# Side-chain replacements in a minibinder against an Hpt domain-containing protein

The target is an Hpt domain-containing protein from a Bacteroidota bacterium.

Target sequence: MADNYSNKTVSNLFYLNELAKGDPDFVKEMIDIFLVDNKEEIQVLEKSIQNQDYLSIKEIAHKMKSTVAFVGIDKLIENELGEIERLTLDKSEIQKIEGLFVKVKDICQKAAEELKPKLEILEE

Starting binder: NSPELIALLENARKNLEEIREKQFAEVRENLTSEKLIEKELDRVAEITSDQIPYASKKLIERAEARQ

Co-folded model of the target and the binder:
């Protein structure tokens, strides 16, 4: 039962490894880029929700669809990102957008915590 | 622009094209509705078309910041 925790990671590097074929420096660079950029994307999205800035909410949610795919979490949150984007058109659904953001933030934070030690053990 | 960075990005572009074709094939194999297939192919194309320009921009910025 304890062994199942090691199989419940949210991120994976299958996509990056295929993209980088034979170049581990590309994998390392893209992980570091994700850690920096995703932290900023989450902060901007959270602030945009607080300010009810629906245009910014839509733009960030749309951009994140591509950036989260690099570390394999896209399938976990693509519905939430899509629904956040759609709900901005209603300009009155901020509480629903905020609820969906909770999962997006949680998954992204878990991915960051999983990837930080992998970055440390990548030599070079 | 270093030759190493240019080669890295060109290799990634080539590999992305292979990944994209595999994803297109998987969509066609696993979905039976023409409407759902079209929607999913459009999604895959949208996501993958943005990734190399994004990676190129970020890697160039990081290389410049190391100067």

All structures and binding effects here are computed rather than measured, and may be mistaken.

## Step 1: Q23V

Replacing Q23 in the binder's first helix with valine sharply reduces predicted binding. The glutamine only grazes target Y15, and the variant cannot be placed reliably, so the contacts do not explain the loss. The starting design remains the reference, the design on which each step builds.

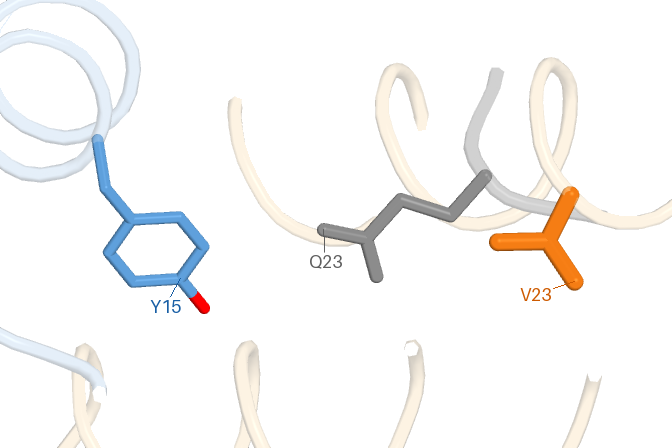
Q23V overlaid on the reference pose near target Y15, with the old side chain gray, the new one orange and target residues blue. Dashes in these pictures mark polar contacts in a single prediction; only those that persist from model to model count as bonds in the text.

## Step 2: N15D, Q51F and K58Y

These three replacements are strongly disfavored by the calculation, which finds no dependable pose. In the reference, binder N15 hydrogen-bonds to the backbone of target L19, Q51 to target Y15 and the S66 backbone, and K58 forms a salt bridge with target D37. Each replacement alters a polar partner, so blame cannot be assigned to one.

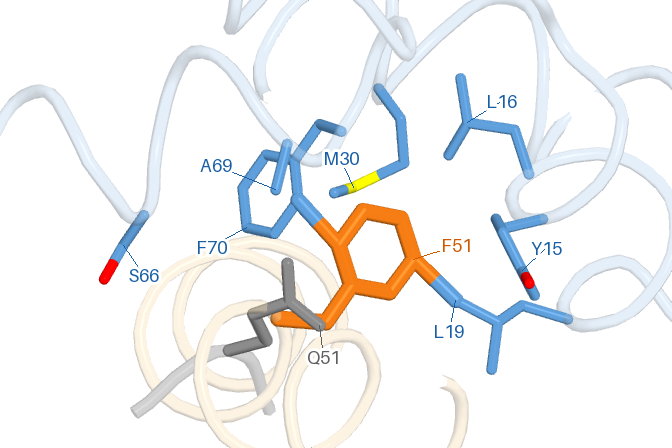
Q51F among target Y15, L19, M30, S66, A69 and F70.

## Step 3: L16F, D50E and A55V

Predicted affinity rises with this combination. Binder F16 and V55 keep their predecessors' contacts with target L19 and M30, respectively, and both reach target F70. Where D50 only brushed target S66, the longer E50 hydrogen-bonds to target H62.

Better coverage of the nonpolar F70 may outweigh the contacts that binder L8 and L59 give up, though no replacement is isolated. This design becomes the reference.

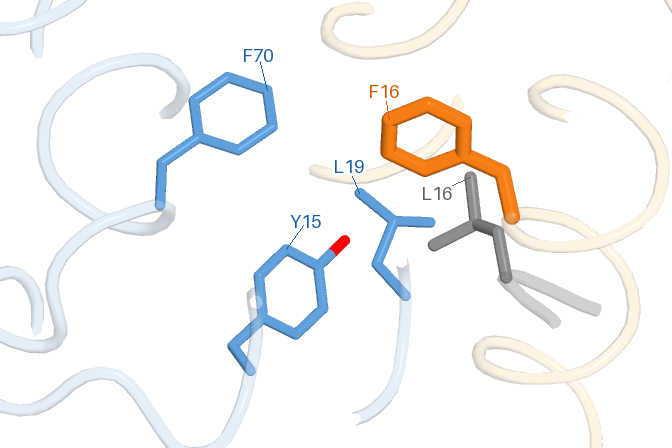
L16F beside target Y15, L19 and F70.

## Step 4: L8F, R43E and K58P

With these replacements, predicted binding is greatly reduced and the pose becomes uncertain. Binder R43 had paired with target D74 and E78, which glutamate would probably repel. Proline removes the salt bridge from K58 to target D37 and may distort the second helix. L8F adds bulk near target F26. None is kept.

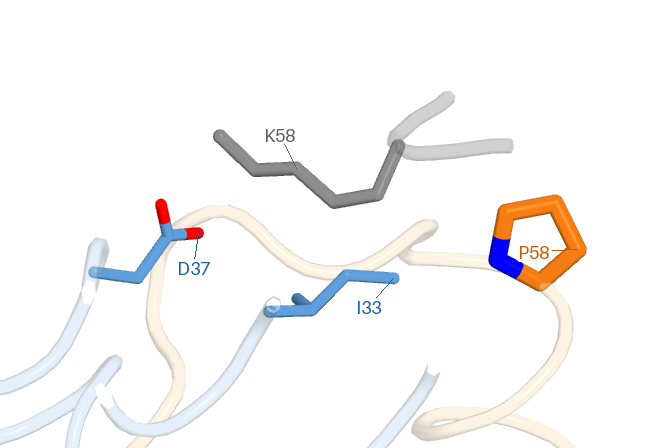
K58P overlaid on the reference pose, with target I33 and D37.

## Step 5: I19V, T48Y and Q51V

The calculation strongly disfavors this set and gives no trustworthy complex. Valine shortens binder I19, which rests against target Y15, E18 and L19, and cannot make the side-chain hydrogen bonds of Q51. Tyrosine adds a ring where T48 skims target Y15. Any of these could disturb the fit around that residue.

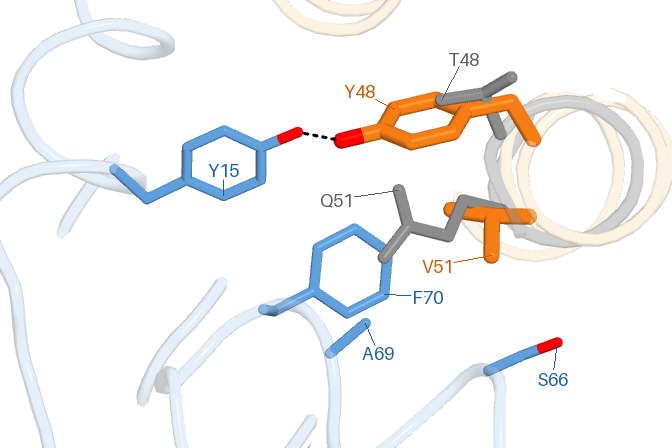
Q51V and T48Y near target Y15, S66, A69 and F70.

## Step 6: T48I

This single replacement in the second helix improves predicted binding. Isoleucine, like threonine, makes only glancing contact with target Y15, so the contacts do not account for the gain. A more hydrophobic neighbor for the ring, or a steadier helix, is possible. I48 joins the reference.

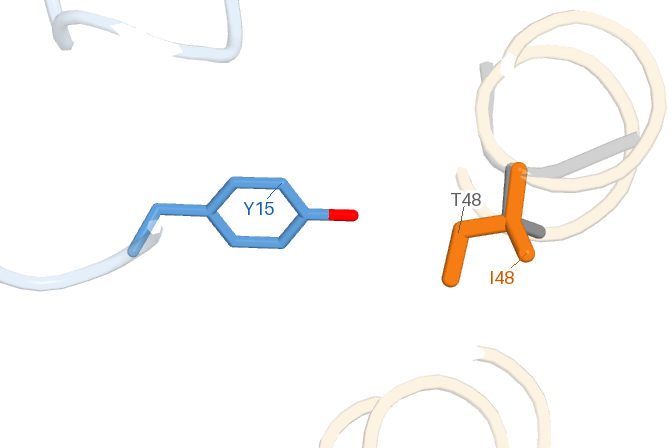
T48I next to target Y15.

## Step 7: Q51L

Predicted affinity falls steeply when binder Q51 becomes leucine. The new side chain still lies against target Y15 and F70 and reaches A69, but the hydrogen bonds to Y15 and the S66 backbone are gone. The first helix also loses its contacts with target F26 and its hydrogen bond to L19.

The glutamine amide appears to position the binder in a way that nonpolar contact cannot match. Q51 stays.

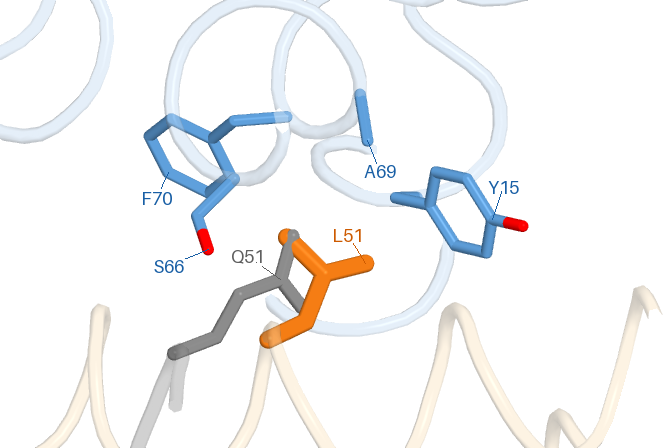
Q51L with target Y15, S66, A69 and F70.

## Step 8: N15D and R66K

Together these replacements greatly reduce predicted binding, leaving no reliable pose. Lysine keeps the charge with which binder R66 pairs with target E29. Aspartate, however, lacks the hydrogen-bond donor that N15 probably offers the backbone of target L19. That makes N15D the likelier cause, though it is not tested alone.

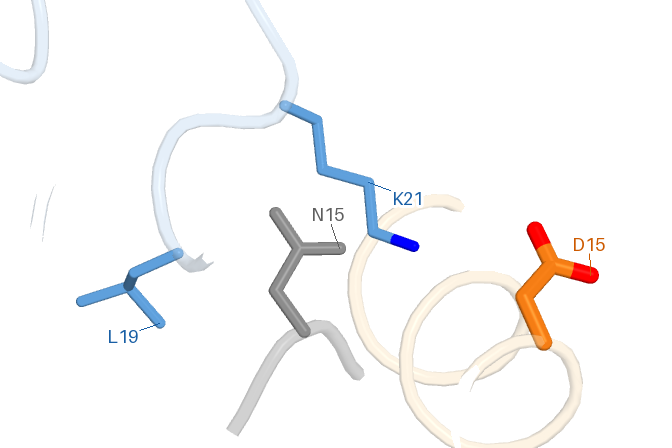
N15D overlaid on the reference pose, with target L19 and K21.

## Step 9: A12W

Tryptophan at binder position 12 is heavily disfavored by the calculation. The alanine sits against target F26, and the variant cannot be placed with confidence. The first helix probably passes too close to the target here to admit so large a ring.

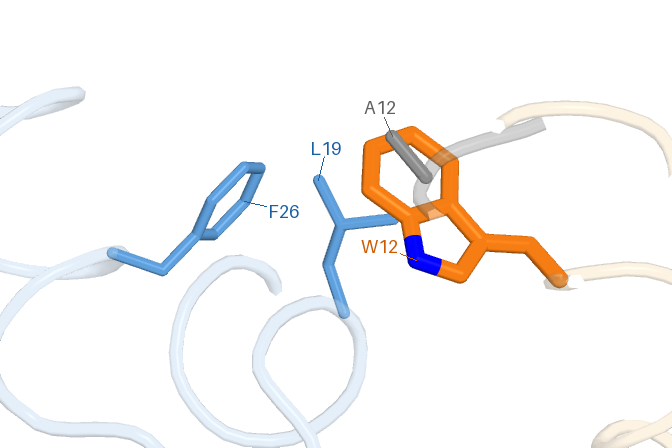
A12W overlaid on the reference pose, with target L19 and F26.

## Step 10: I19F

Predicted affinity falls with phenylalanine at binder position 19. The ring keeps isoleucine's contacts with target Y15 and E18 but loses L19, while binder L8 comes away from target F26. A flat ring seems to fit this spot less well than a branched chain, and I19 is retained.

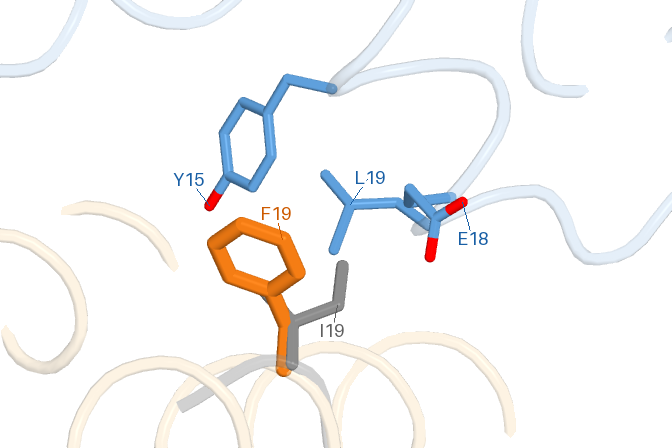
I19F against target Y15, E18 and L19.

## Step 11: N15M

On its own, N15M causes a large drop in predicted binding, and no convincing pose emerges. Binder N15 nestles against target L19 and K21 and hydrogen-bonds to the L19 backbone. Methionine can offer surface contact but cannot donate that bond. Aspartate shares this limitation, suggesting that the amide is what matters.

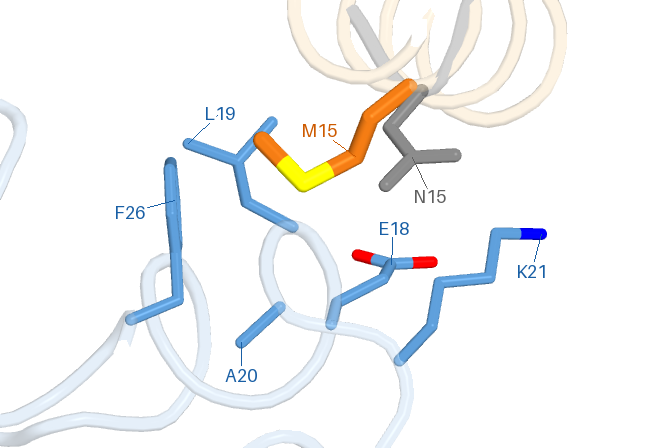
N15M overlaid on the reference pose near target E18, L19, K21 and F26.

## Step 12: E18Q and R62K

The calculation disfavors this pair. Binder Q18 trades the salt bridge with target K21 for a hydrogen bond. K62 preserves the salt bridges to target E29 and D32 but fits less closely against D32, and binder L8 and L59 lose contacts too. The lost charge, the slimmer side chain or both may be responsible.

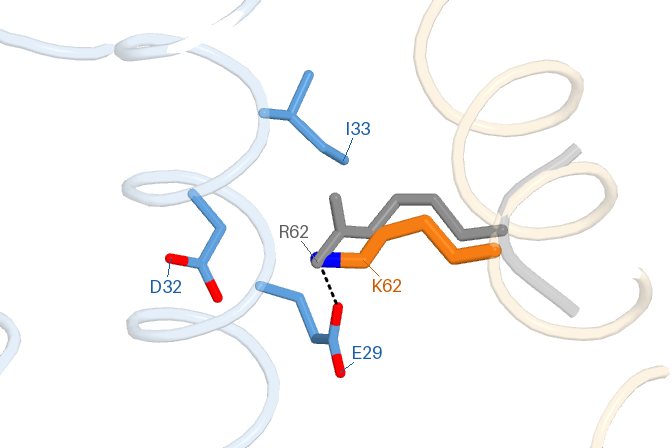
R62K facing target E29, D32 and I33.

## Step 13: F16Y and I19V

Predicted binding is much reduced by these two first-helix replacements, and the pose is unresolved. Tyrosine brings a hydroxyl to where binder F16 meets the nonpolar target L19 and F70. Valine trims the side chain covering target Y15, E18 and L19. Either could spoil this patch, so the reference stands.

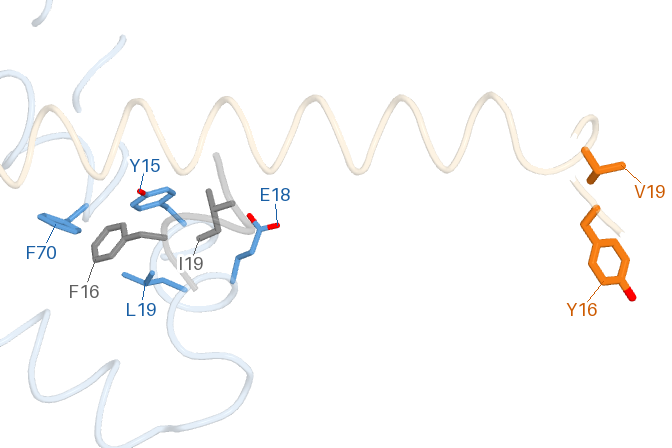
I19V and F16Y overlaid on the reference pose, with target Y15, E18, L19 and F70.

## Step 14: R20K and E50D

Here predicted binding is essentially unchanged. Neither residue at binder position 20 holds a lasting target contact. D50 gives up the hydrogen bond from E50 to target H62 and only brushes H62 and S66, which suggests that this bond contributes little. The reference keeps R20 and E50.

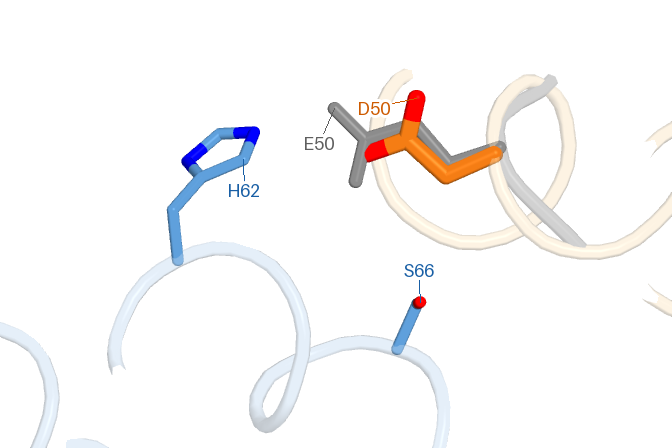
E50D near target H62 and S66.

## Step 15: L8F, E46V and Y54F

Predicted affinity falls sharply for this trio, with no dependable placement. Binder Y54 lies among target I33, K63, T67 and F70 and hydrogen-bonds to D37 through the hydroxyl that phenylalanine lacks. L8F may crowd target F26, while E46V alters only a faint contact with target H62. Their effects cannot be separated.

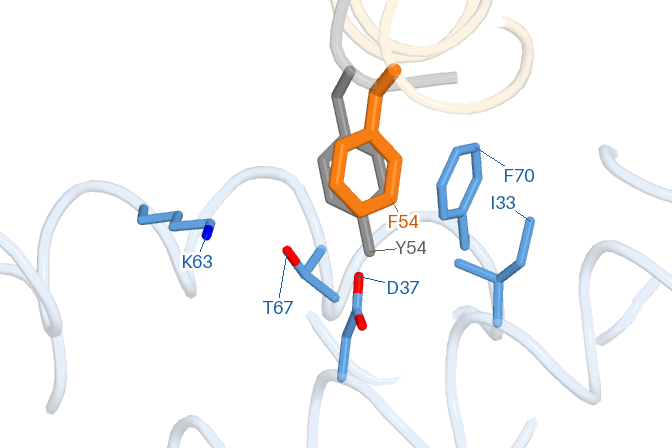
Y54F among target I33, D37, K63, T67 and F70.

## Step 16: E46R, I47L and L59I

These second-helix replacements reduce predicted binding. Binder L47 adds target A69 to the existing S66 contact, but R46 loses the light touch on target H62, and I59 leaves target E29 and merely grazes F26. Binder L8 and A12 also part from F26. These losses seem to outweigh the addition.

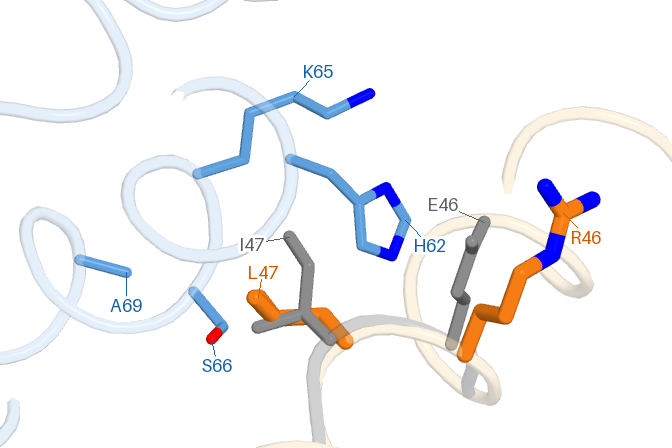
I47L and E46R near target H62, K65, S66 and A69.

## Step 17: L8V, Q51Y and Y54G

The calculation strongly disfavors this combination and yields no reliable pose. Glycine strips away both the ring of binder Y54 and its hydrogen bond to target D37. Tyrosine displaces the Q51 amide that bonds to target Y15 and S66, and valine shortens L8 beside target F26. Several losses plausibly add up.

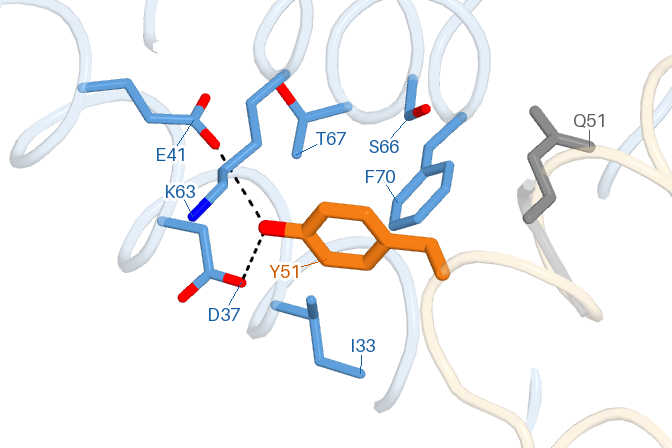
Q51Y with target I33, D37, K63, S66, T67 and F70.

## Step 18: R43M and Q51F

Predicted binding drops steeply with this pair, and the pose is uncertain. Methionine relieves a like-charge approach between binder R43 and target K75, but forfeits the salt bridge to E78. Phenylalanine removes the hydrogen bonds of Q51, as leucine did in step 7, which may be enough to explain the result.

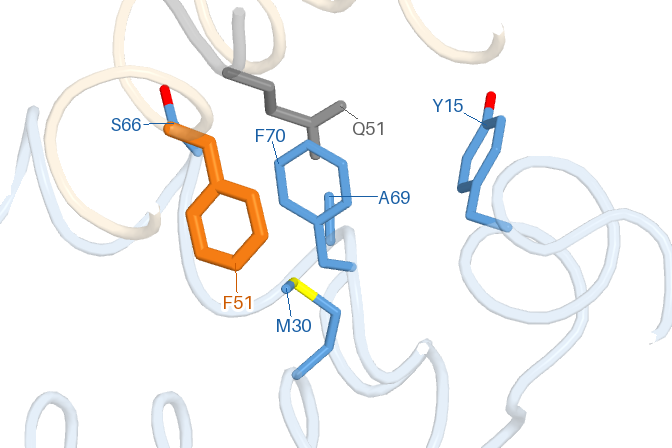
Q51F beside target Y15, M30, S66, A69 and F70.

## Step 19: F16L and E50F

This pair is favored by the calculation. Restored to leucine, binder position 16 keeps target L19 and exchanges F70 for Y15. F50 gives up the hydrogen bond to target H62 and lies against K63 and S66, perhaps covering the nonpolar stem of the lysine.

Elsewhere, binder L59 regains target F26, while Q51 and Y54 lose some contact with target S66 and K63, and binder E40 nears the like-charged target E78. Neither replacement can take sole credit, and both are carried forward.

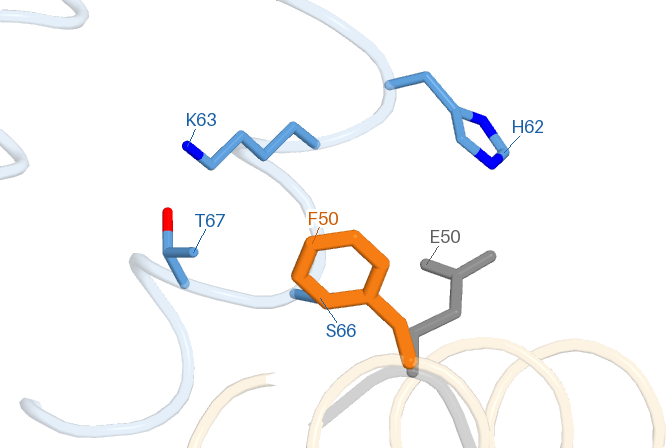
E50F beside target H62, K63, S66 and T67.

## The resulting design

The design from step 19 is the best overall, with a confidently modelled interface and predicted binding far better than at the start. Its net replacements are T48I, D50F and A55V.

Final binder: NSPELIALLENARKNLEEIREKQFAEVRENLTSEKLIEKELDRVAEIISFQIPYVSKKLIERAEARQ

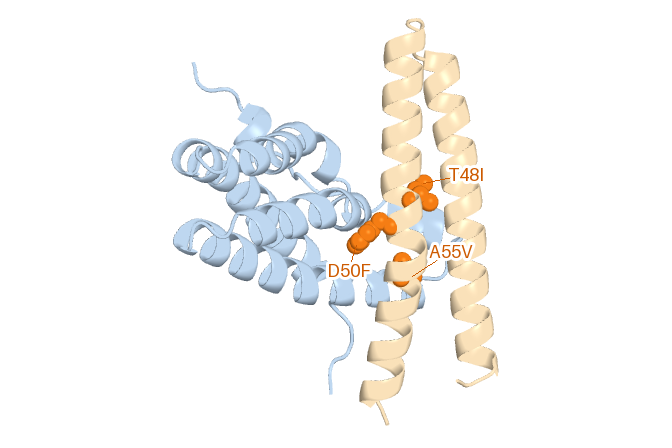
The final complex, with the target pale blue, the binder pale orange and side chains that differ from the start as orange spheres.

## What the predictions favor against this target

The predictions favor a nonpolar core held in register by polar side chains. Single replacements give the clearest support to binder Q51, whose amide bonds to target Y15 and the S66 backbone, and N15, which bonds to the backbone of target L19. They also favor isoleucine at binder positions 19 and 48, near target Y15, and a small residue at 12.

Grouped replacements give less certain support to binder L16 against target Y15 and L19, V55 against M30 and F70, and F50 against K63 and S66. The same caution applies to binder Y54 and K58, which both engage target I33 and D37, and L8 and L59 at target F26. Around the edge, the favored designs keep complementary charges: binder E18 for target K21, R43 for E78, R62 for E29 and D32, and R66 for E29.

The calculation argues against trading the amides at binder positions 15 and 51 for hydrophobic groups, against large rings at 12 and 19, and, for reasons the contacts leave open, against valine at 23.